The nanobody covered a largely helical surface of a Mycobacteriaceae nitrate reductase, where helices near the start of the chain, a later helix and adjoining loops presented both charged and nonpolar side chains. All structures and effects on binding described here were computed rather than measured.

Target sequence: MQHRTVWQGSALLLKRPDERFPARLATVEEMLGHLDAGFAILLGRTTAALRNLDTGAAVLDHTHTFGRRKHCSLLLTHWIADDNRERAVHRQAFVDAYRAGGVPPPAGVMPDHLAAVLEFAAHVDPEGGRQLLVEHRVPIAALQRALSDAGSPYAHAVAAVCATLPEVGAEEVRSVPGSGAAAETVGTQHVHLDVPPN

Starting nanobody sequence: QVQLVESGGGMVQPGGSLRLSCAASGFTFSDFGLSWVRRAPGKGPEWVSVILALFDTTSYADSVEGRFTISRDNAKNTLYLQMNSLKPEDTALYYCARNGPGNYRSFYYWGQGTQVTVSS

Predicted complex (target, then binder):
């Protein structure tokens, strides 16, 4: 299935670079050969842009891109609620999904981290992971838009993820916290979580 | 070329312990999920355990949970399986496998296997 390969390739690209980063890019480049052209083009654009950076520059770019300053958070509950207590409530859905798939929540990272969700969907529980991604497709689309507006090459990798999920309208994206279009939606606002897919 | 070489198998009495190793080469070890799979006499492959690449999430088959521990050493490109409280039904040829994208039971690369025999 093409989607699981897209999910893992995107997860590899979204994880913070480390000393093995050039080899990680080579891994993703190999995976592109197994993808339909549309997905390969999107992931390939992110990979090509990142290959122009040495590892130190790539770490700084990742930190700048996904740091709180830019509001391009990889933590999906940050697109659902502004309050930490409310975010904790929404994170339970991720914890429950990991447990239902037979694994503990990932160590050393918040359970709603997009790369962790993508790895879970690619390798542990594709059905449960897909359902979790679909339930959060509006936050993922909002992230993609924020990255695109910032001119980040990571926008292409997230766009590939979005292309595996049902489409989201522009109005739905504007209604998430931090989008600037409908800022009055706050708190435990579950209206941003769609009914799980069929 | 991807290579996975298992070792550490042997004969052990019920209740005993063994530690299996898998030496990996030909790929970026830390970028892939890795699994142990076993094939008992007269049976097809049975997934035993997985450790994921990015966040080291582990999962176990119900039949081994609580007795087996999967781990990896990225510096040594080696995957391990610590097997405690072994039972006769754990007798099998144990394979190290690199997970493919998509399905954790769909593996592109396998080792040759190491035999574990649990009998009195």
């Amino acid at each position: 299935m093409q989607h699981r390969t897209v999910w893992q390739g995107s997860a590899l690209l979204l994880k913070r670079p480390d000393e093995r980063f050039p080899a990680r890019l080579a891994t993703v480049e190999e995976m592109l050969g197994h993808l339909d052209a549309g997905f390969a083009i999107l992931l390939g654009r992110t990979t090509a842009a990142l290959r122009n950076l040495d590892t130190g520059a790539a770490v700084l770019d990742h930190t700048h891109t996904f740091g709180r300053r830019k509001h391009c958070s990889l933590l999906l509950t940050h697109w659902i609620a502004d309050d930490n207590r409310e975010r904790a409530v929404h994170r339970q859905a991720f914890v429950d999904a990991y447990r239902a798939g037979g694994v503990p929540p990932p160590a050393g990272v918040m359970p709603d981290h997009l790369a962790a969700v993508l790895e879970f969907a690619a390798h542990v529980d594709p059905e449960g992971g897909r359902q979790l991604l679909v339930e959060h497709r509006v936050p993922i689309a909002a992230l993609q838009r924020a990255l695109s507006d910032a001119g980040s090459p990571y926008a292409h990798a997230v766009a590939a993820v979005c292309a595996t999920l049902p489409e989201v309208g522009a109005e739905e994206v504007r209604s998430v916290p931090g989008s600037g279009a409908a800022a009055e939606t706050v708190g435990t606002q579950h209206v941003h979580l769609d009914v799980p897919p069929n | 070329q991807v290579q996975l070489v298992e070792s550490g198998g042997g004969m052990v009495q019920p209740g005993g312990s063994l530690r299996l190793s898998c030496a990996a080469s030909g790929f970026t070890f830390s970028d892939f999920g890795l699994s142990w799979v076993r094939r008992a006499p007269g049976k097809g492959p049975e997934w035993v355990s997985v450790i994921l690449a990015l966040f080291d999430t582990t999962s176990y088959a119900d039949s081994v949970e609580g007795r087996f521990t999967i781990s990896r050493d990225n510096a040594k490109n080696t995957l391990y399986l610590q097997m405690n409280s072994l039972k006769p039904e754990d007798t099998a040829l144990y394979y190290c496998a690199r997970n493919g994208p998509g399905n954790y039971r769909s593996f592109y690369y396998w080792g040759q296997g190491t035999q574990v025999t649990v009998s009195s």

Initially, the binder's CDR1 lay against target Arg24 and Thr27, its CDR2 around target Glu119 and a neighbouring hydrophobic patch, and its CDR3 against target Arg4, Met31 and His123. Each step mutated the parent sequence, meaning the best design up to that point.

## Step 1: G100R

The binder bearing G100R in CDR3 was predicted to engage the target more tightly than the parent sequence did. The glycine had grazed target His123, whereas the arginine found no stable partner. The binder shifted, however, exchanging contacts with target Ala23, Val103 and His123 for CDR1 hydrogen bonds to target Gln8 and Thr27, which suggested an indirect benefit. G100R was retained.

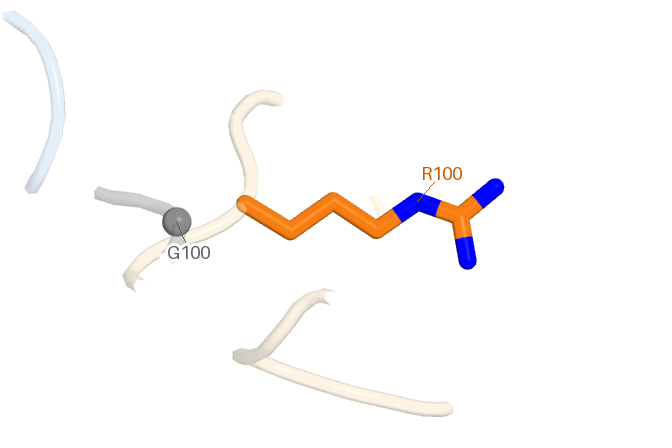
G100R, with the old side chain gray and the new one orange; target residues, blue in other close-ups, were too distant to draw. These views use one predicted model apiece and draw its polar contacts as dashes; a bond that most other predictions lack is treated as absent in the text.

## Step 2: D56G

With D56G in CDR2, the modelled binder appeared to outbind the parent sequence. Neither residue made steady contact with the target, although binder Tyr104 newly reached target Met1. Removing a charge or freeing the backbone may have helped the loop settle. The mutation was kept.

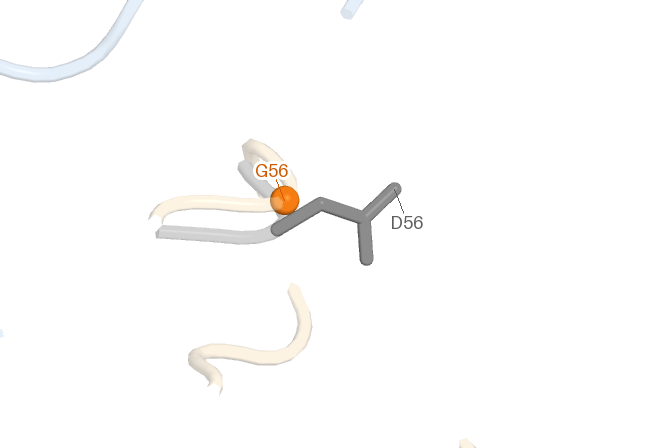
D56G, with no target residue near enough to draw.

## Step 3: Y104I

Judged against the parent sequence, the Y104I variant's predicted hold on the target was far looser. The CDR3 tyrosine had rested against target Met1, and with isoleucine the binder could not be placed reliably, leaving the cause unclear. The parent sequence stood.

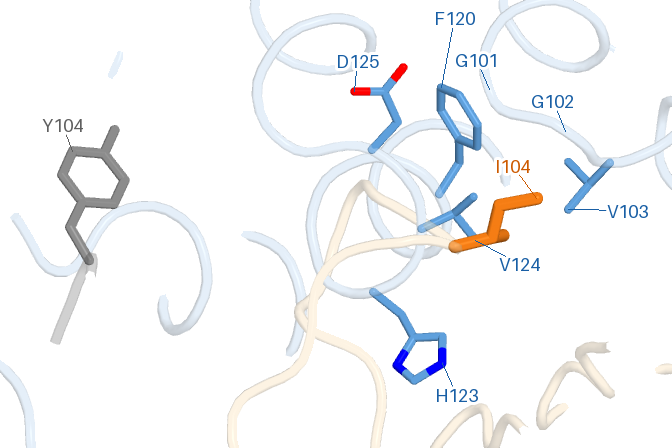
Y104I laid onto the earlier pose, with target Val103, Phe120, His123 and Val124.

## Step 4: L54F

The binder bearing L54F in CDR2 was predicted to engage the target far less tightly than the parent sequence did. Leucine had fitted against target Ala11, Lys15 and Glu119, its backbone hydrogen-bonding to the lysine and glutamate. The variant had no dependable binding mode, perhaps because the larger, rigid ring disrupted that fit. Leucine stayed.

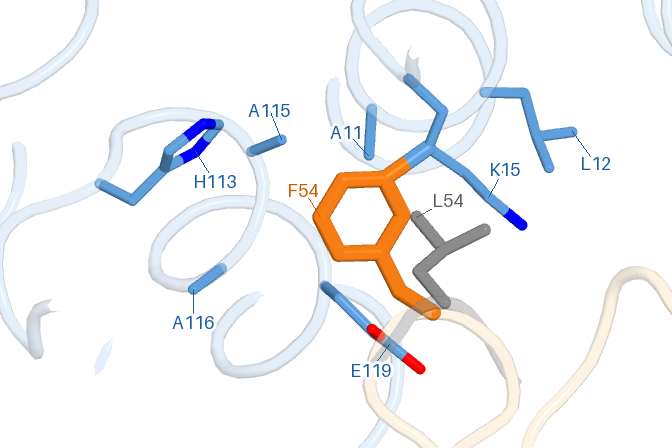
L54F among target Ala11, Leu12, Lys15 and Glu119.

## Step 5: L34M, Y104I and Y108D

With L34M in CDR1 and Y104I and Y108D in CDR3, the binder was predicted to outbind the parent sequence by a wide margin. Binder Leu34 had brushed target His123, and binder Tyr108 had leaned on it and bonded to its backbone; neither replacement kept a steady contact. In a shifted pose, binder residue 104 left target Met1, meeting target Val124 and pairing backbone to backbone with His123. The binder also regained target Ala23 and Arg20 while releasing Gln8.

Since Y104I alone had fared badly, its effect evidently depended on context; possibly removing the binder's Tyr108 opened access to the target backbone. All three mutations were carried forward.

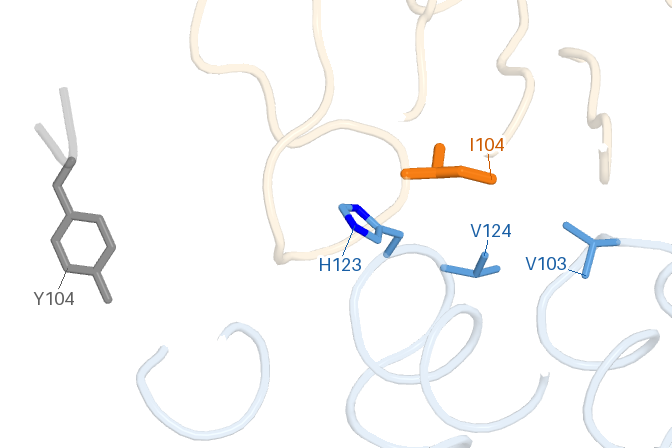
Y104I with target Val103, His123 and Val124, the old binder laid onto the new pose.

## Step 6: D31W, F55W and G102L

Against the parent sequence, the computed hold of the variant carrying D31W, F55W and G102L, one in each CDR, was far looser. Binder Asp31 had formed a salt bridge with target Arg24, binder Phe55 had covered target Pro106, Val109, Ala115 and Ala116, and binder Gly102 had bonded to the backbone of target Ala122. No reliable complex emerged. Lost charge or added bulk could have been responsible, and the set was dropped.

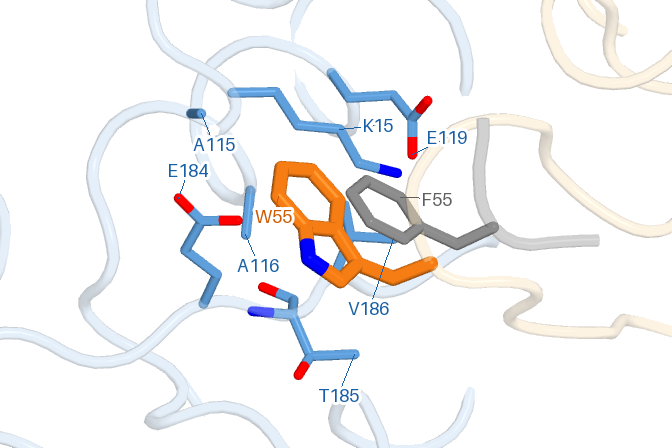
F55W with target Lys15, Ala115, Ala116 and Glu119.

## Step 7: F32Y, R100S and N103S

The binder bearing F32Y in CDR1 and R100S and N103S in CDR3 was expected to engage the target more tightly than the parent sequence did. Binder Tyr32 preserved the ring's contact with target Thr27. Binder position 100 lost its backbone hydrogen bond to target His123, while position 103, previously in only glancing contact, gained one. Small serines may have seated the loop better, although no mutation was isolated. All three were adopted.

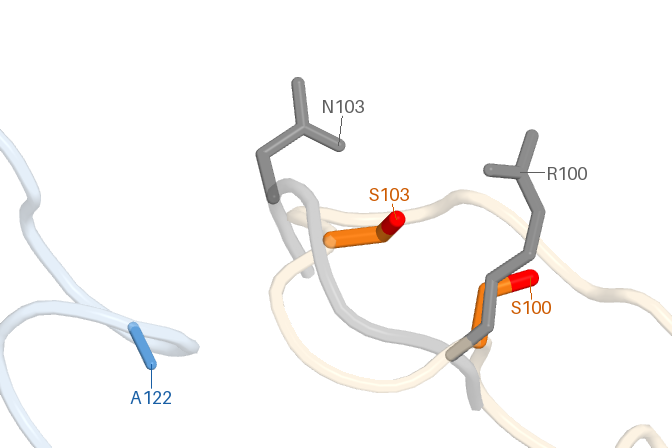
N103S and R100S near target Ala122, the old binder laid onto the new pose.

## Step 8: D31N, L52F and S103I

With D31N, L52F and S103I across the three CDRs, the modelled binder appeared to underperform the parent sequence severely. The original residues had engaged target Arg24, Glu119 and His123, respectively, whereas the variant found no credible placement. Asparagine removed the salt bridge's negative charge, and the other mutations added bulk, so several causes were plausible. None was kept.

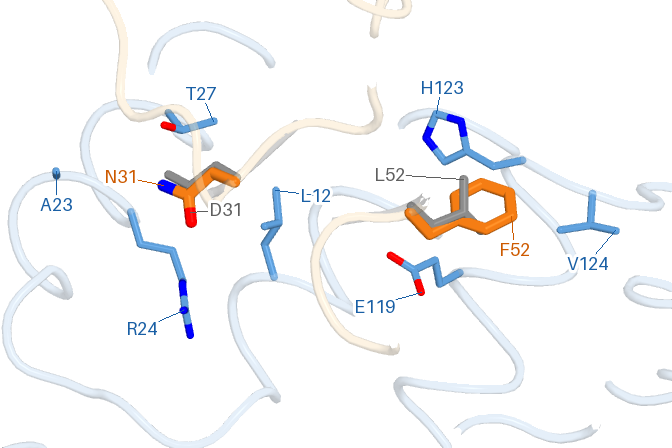
D31N and L52F laid onto the earlier pose, with target Arg24, Thr27, Glu119 and His123.

## Step 9: L52F

Judged against the parent sequence, the predicted hold with L52F alone was far looser. In CDR2, phenylalanine kept leucine's contacts with target Glu119 and His123 and added Val124. However, binder Ile104 lost that same valine, and binder Gly102 lost its backbone bond to the histidine. The ring apparently competed with CDR3 for space, and it was rejected.

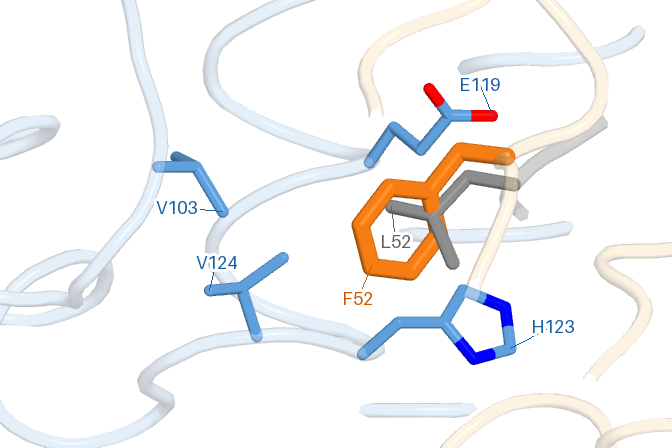
L52F beside target Val103, Glu119, His123 and Val124.

## Step 10: G33A, A53G and S103Y

The binder bearing G33A, A53G and S103Y was predicted to engage the target less tightly than the parent sequence did. In CDR1, Ala33 gained contact with target His123. CDR2 position 53 and CDR3 position 103, however, gave up backbone hydrogen bonds to target Glu119 and His123, respectively, retaining only marginal contact. New bonds elsewhere, to target Glu119 and Thr5, seemingly did not compensate. The parent sequence was unchanged.

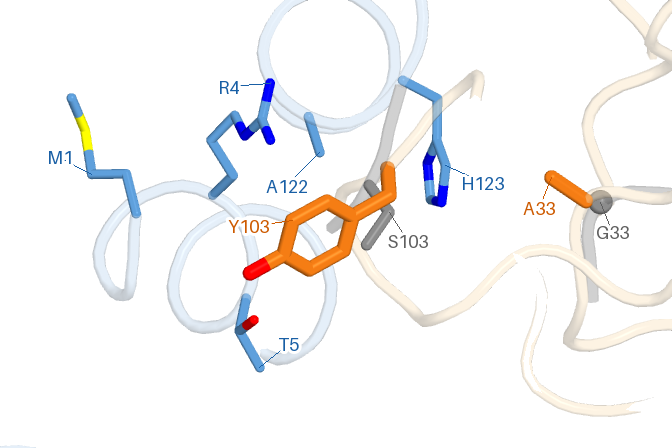
S103Y and G33A with target Arg4, Thr5, Ala122 and His123.

## Step 11: T57S

With T57S in CDR2, the binder was computed to fall far short of the parent sequence. Threonine had lain against target Val103, while serine merely skimmed target Pro104 and Pro106. The salt bridge to target Arg24 and a backbone bond to target Arg4 also disappeared, suggesting that threonine's methyl group helped steady the wider interface. Threonine was retained.

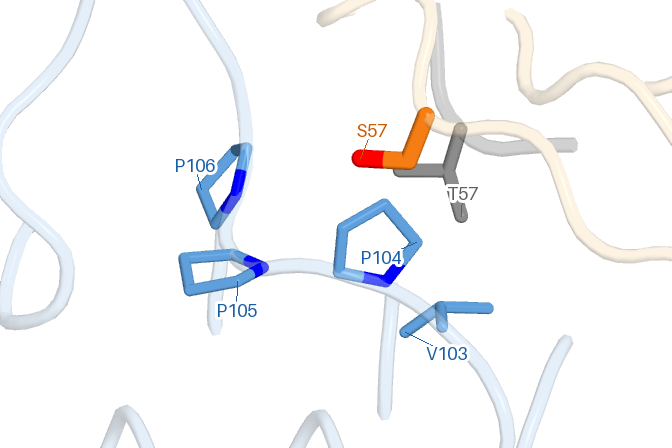
T57S beside target Val103, Pro104, Pro105 and Pro106.

## Step 12: Y32F, L52D and S103V

Relative to the parent sequence, the modelled hold of the Y32F, L52D and S103V variant was far looser. The replaced residues, one per CDR, had contacted target Thr27, Glu119 and His123, and no trustworthy arrangement remained. Placing aspartate beside the target's acidic Glu119 was a plausible cause, though not tested alone. The set was discarded.

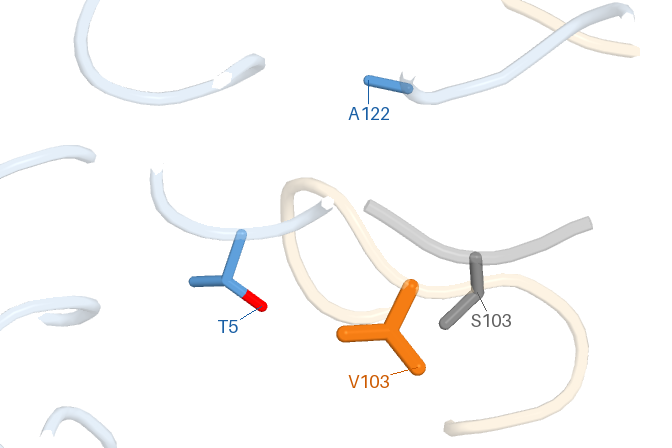
S103V near target Thr5 and Ala122.

## Step 13: D31E, L54K and G102N

The binder bearing D31E, L54K and G102N was predicted to engage the target far less tightly than the parent sequence did. These mutations lengthened the CDR1 acid paired with target Arg24, put a positive CDR2 charge where leucine had met target Lys15, and replaced the CDR3 glycine bonded to target Arg4 and His123. The variant could not be positioned with confidence, perhaps owing to repulsion or altered geometry, and was set aside.

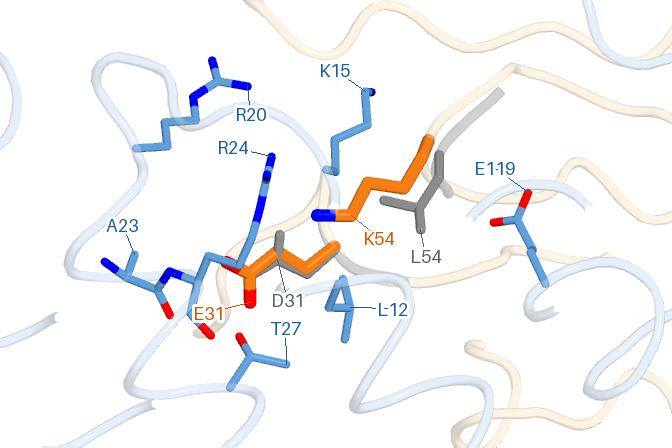
L54K and D31E laid onto the earlier pose, with target Leu12, Lys15, Arg24 and Glu119.

## Step 14: D31Q

With D31Q in CDR1, the modelled binder appeared to underperform the parent sequence greatly. Aspartate had touched target Leu12, hydrogen-bonded to target Thr27 and paired with target Arg24. The longer, neutral glutamine only rested against the arginine, and binder Tyr32, Leu52 and Ala53 also lost contacts, despite gains elsewhere in CDR2. Charge and length probably both mattered, and aspartate remained.

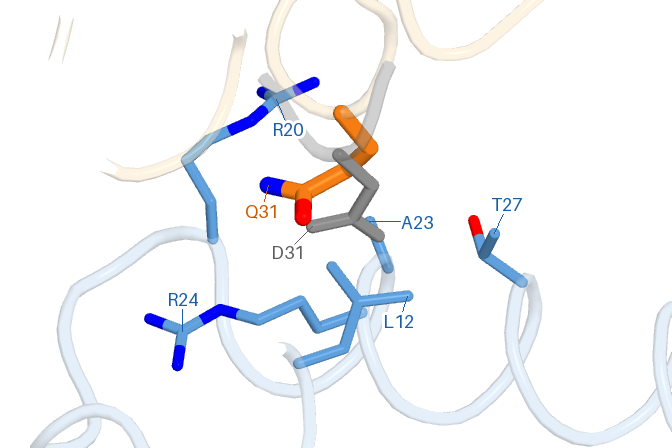
D31Q among target Leu12, Arg20, Ala23, Arg24 and Thr27.

## Step 15: T28V, T57V and I104K

Judged against the parent sequence, the predicted hold of the T28V, T57V and I104K variant was far looser. The valines, in CDR1 and CDR2, maintained contact with target Ala23 and Val103. In CDR3, lysine abandoned isoleucine's site on target His123, Val124 and Pro126 for Met1, and the salt bridge to target Arg24 vanished. Lost hydrophobic contact was a likely contributor, but the valines could not be excluded. None was adopted.

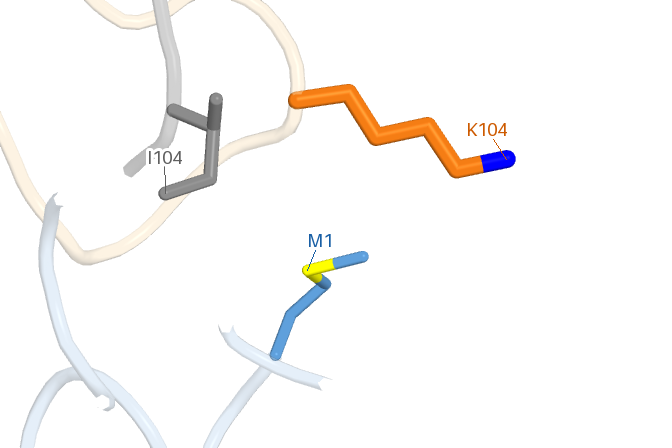
I104K with target Met1, the old binder laid onto the new pose.

## Preferences of the target surface

The best design was that of step 7, predicted to bind far better than the start, from which it differed by F32Y, L34M, D56G, G100S, N103S, Y104I and Y108D.

Final sequence: QVQLVESGGGMVQPGGSLRLSCAASGFTFSDYGMSWVRRAPGKGPEWVSVILALFGTTSYADSVEGRFTISRDNAKNTLYLQMNSLKPEDTALYYCARNSPGSIRSFDYWGQGTQVTVSS

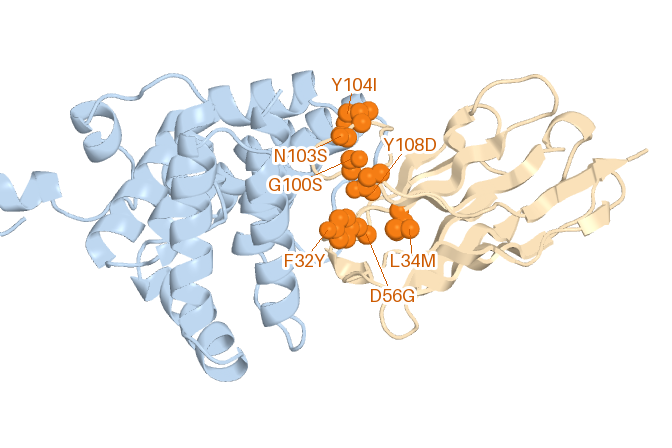
The final complex, with the target pale blue, the binder pale orange and side chains differing from the start as orange spheres.

In the binder's CDR1, the predictions favored a short acid at position 31 facing target Arg24, beside an aromatic residue at 32 on target Thr27. In CDR2, they favored leucines at 52 and 54 around target Glu119 and threonine at 57 against target Val103, with Phe55 covering the hydrophobic patch. In CDR3, they favored small residues at 102 and 103 making backbone bonds to target His123, and isoleucine at 104 on target Val124, the last only when accompanied by L34M and Y108D.

Single mutations argued against phenylalanine at binder position 52 or 54, serine at 57 and glutamine at 31. Combined mutations argued, less certainly, against charge at 52, 54 or 104 and bulk at 102 or 103.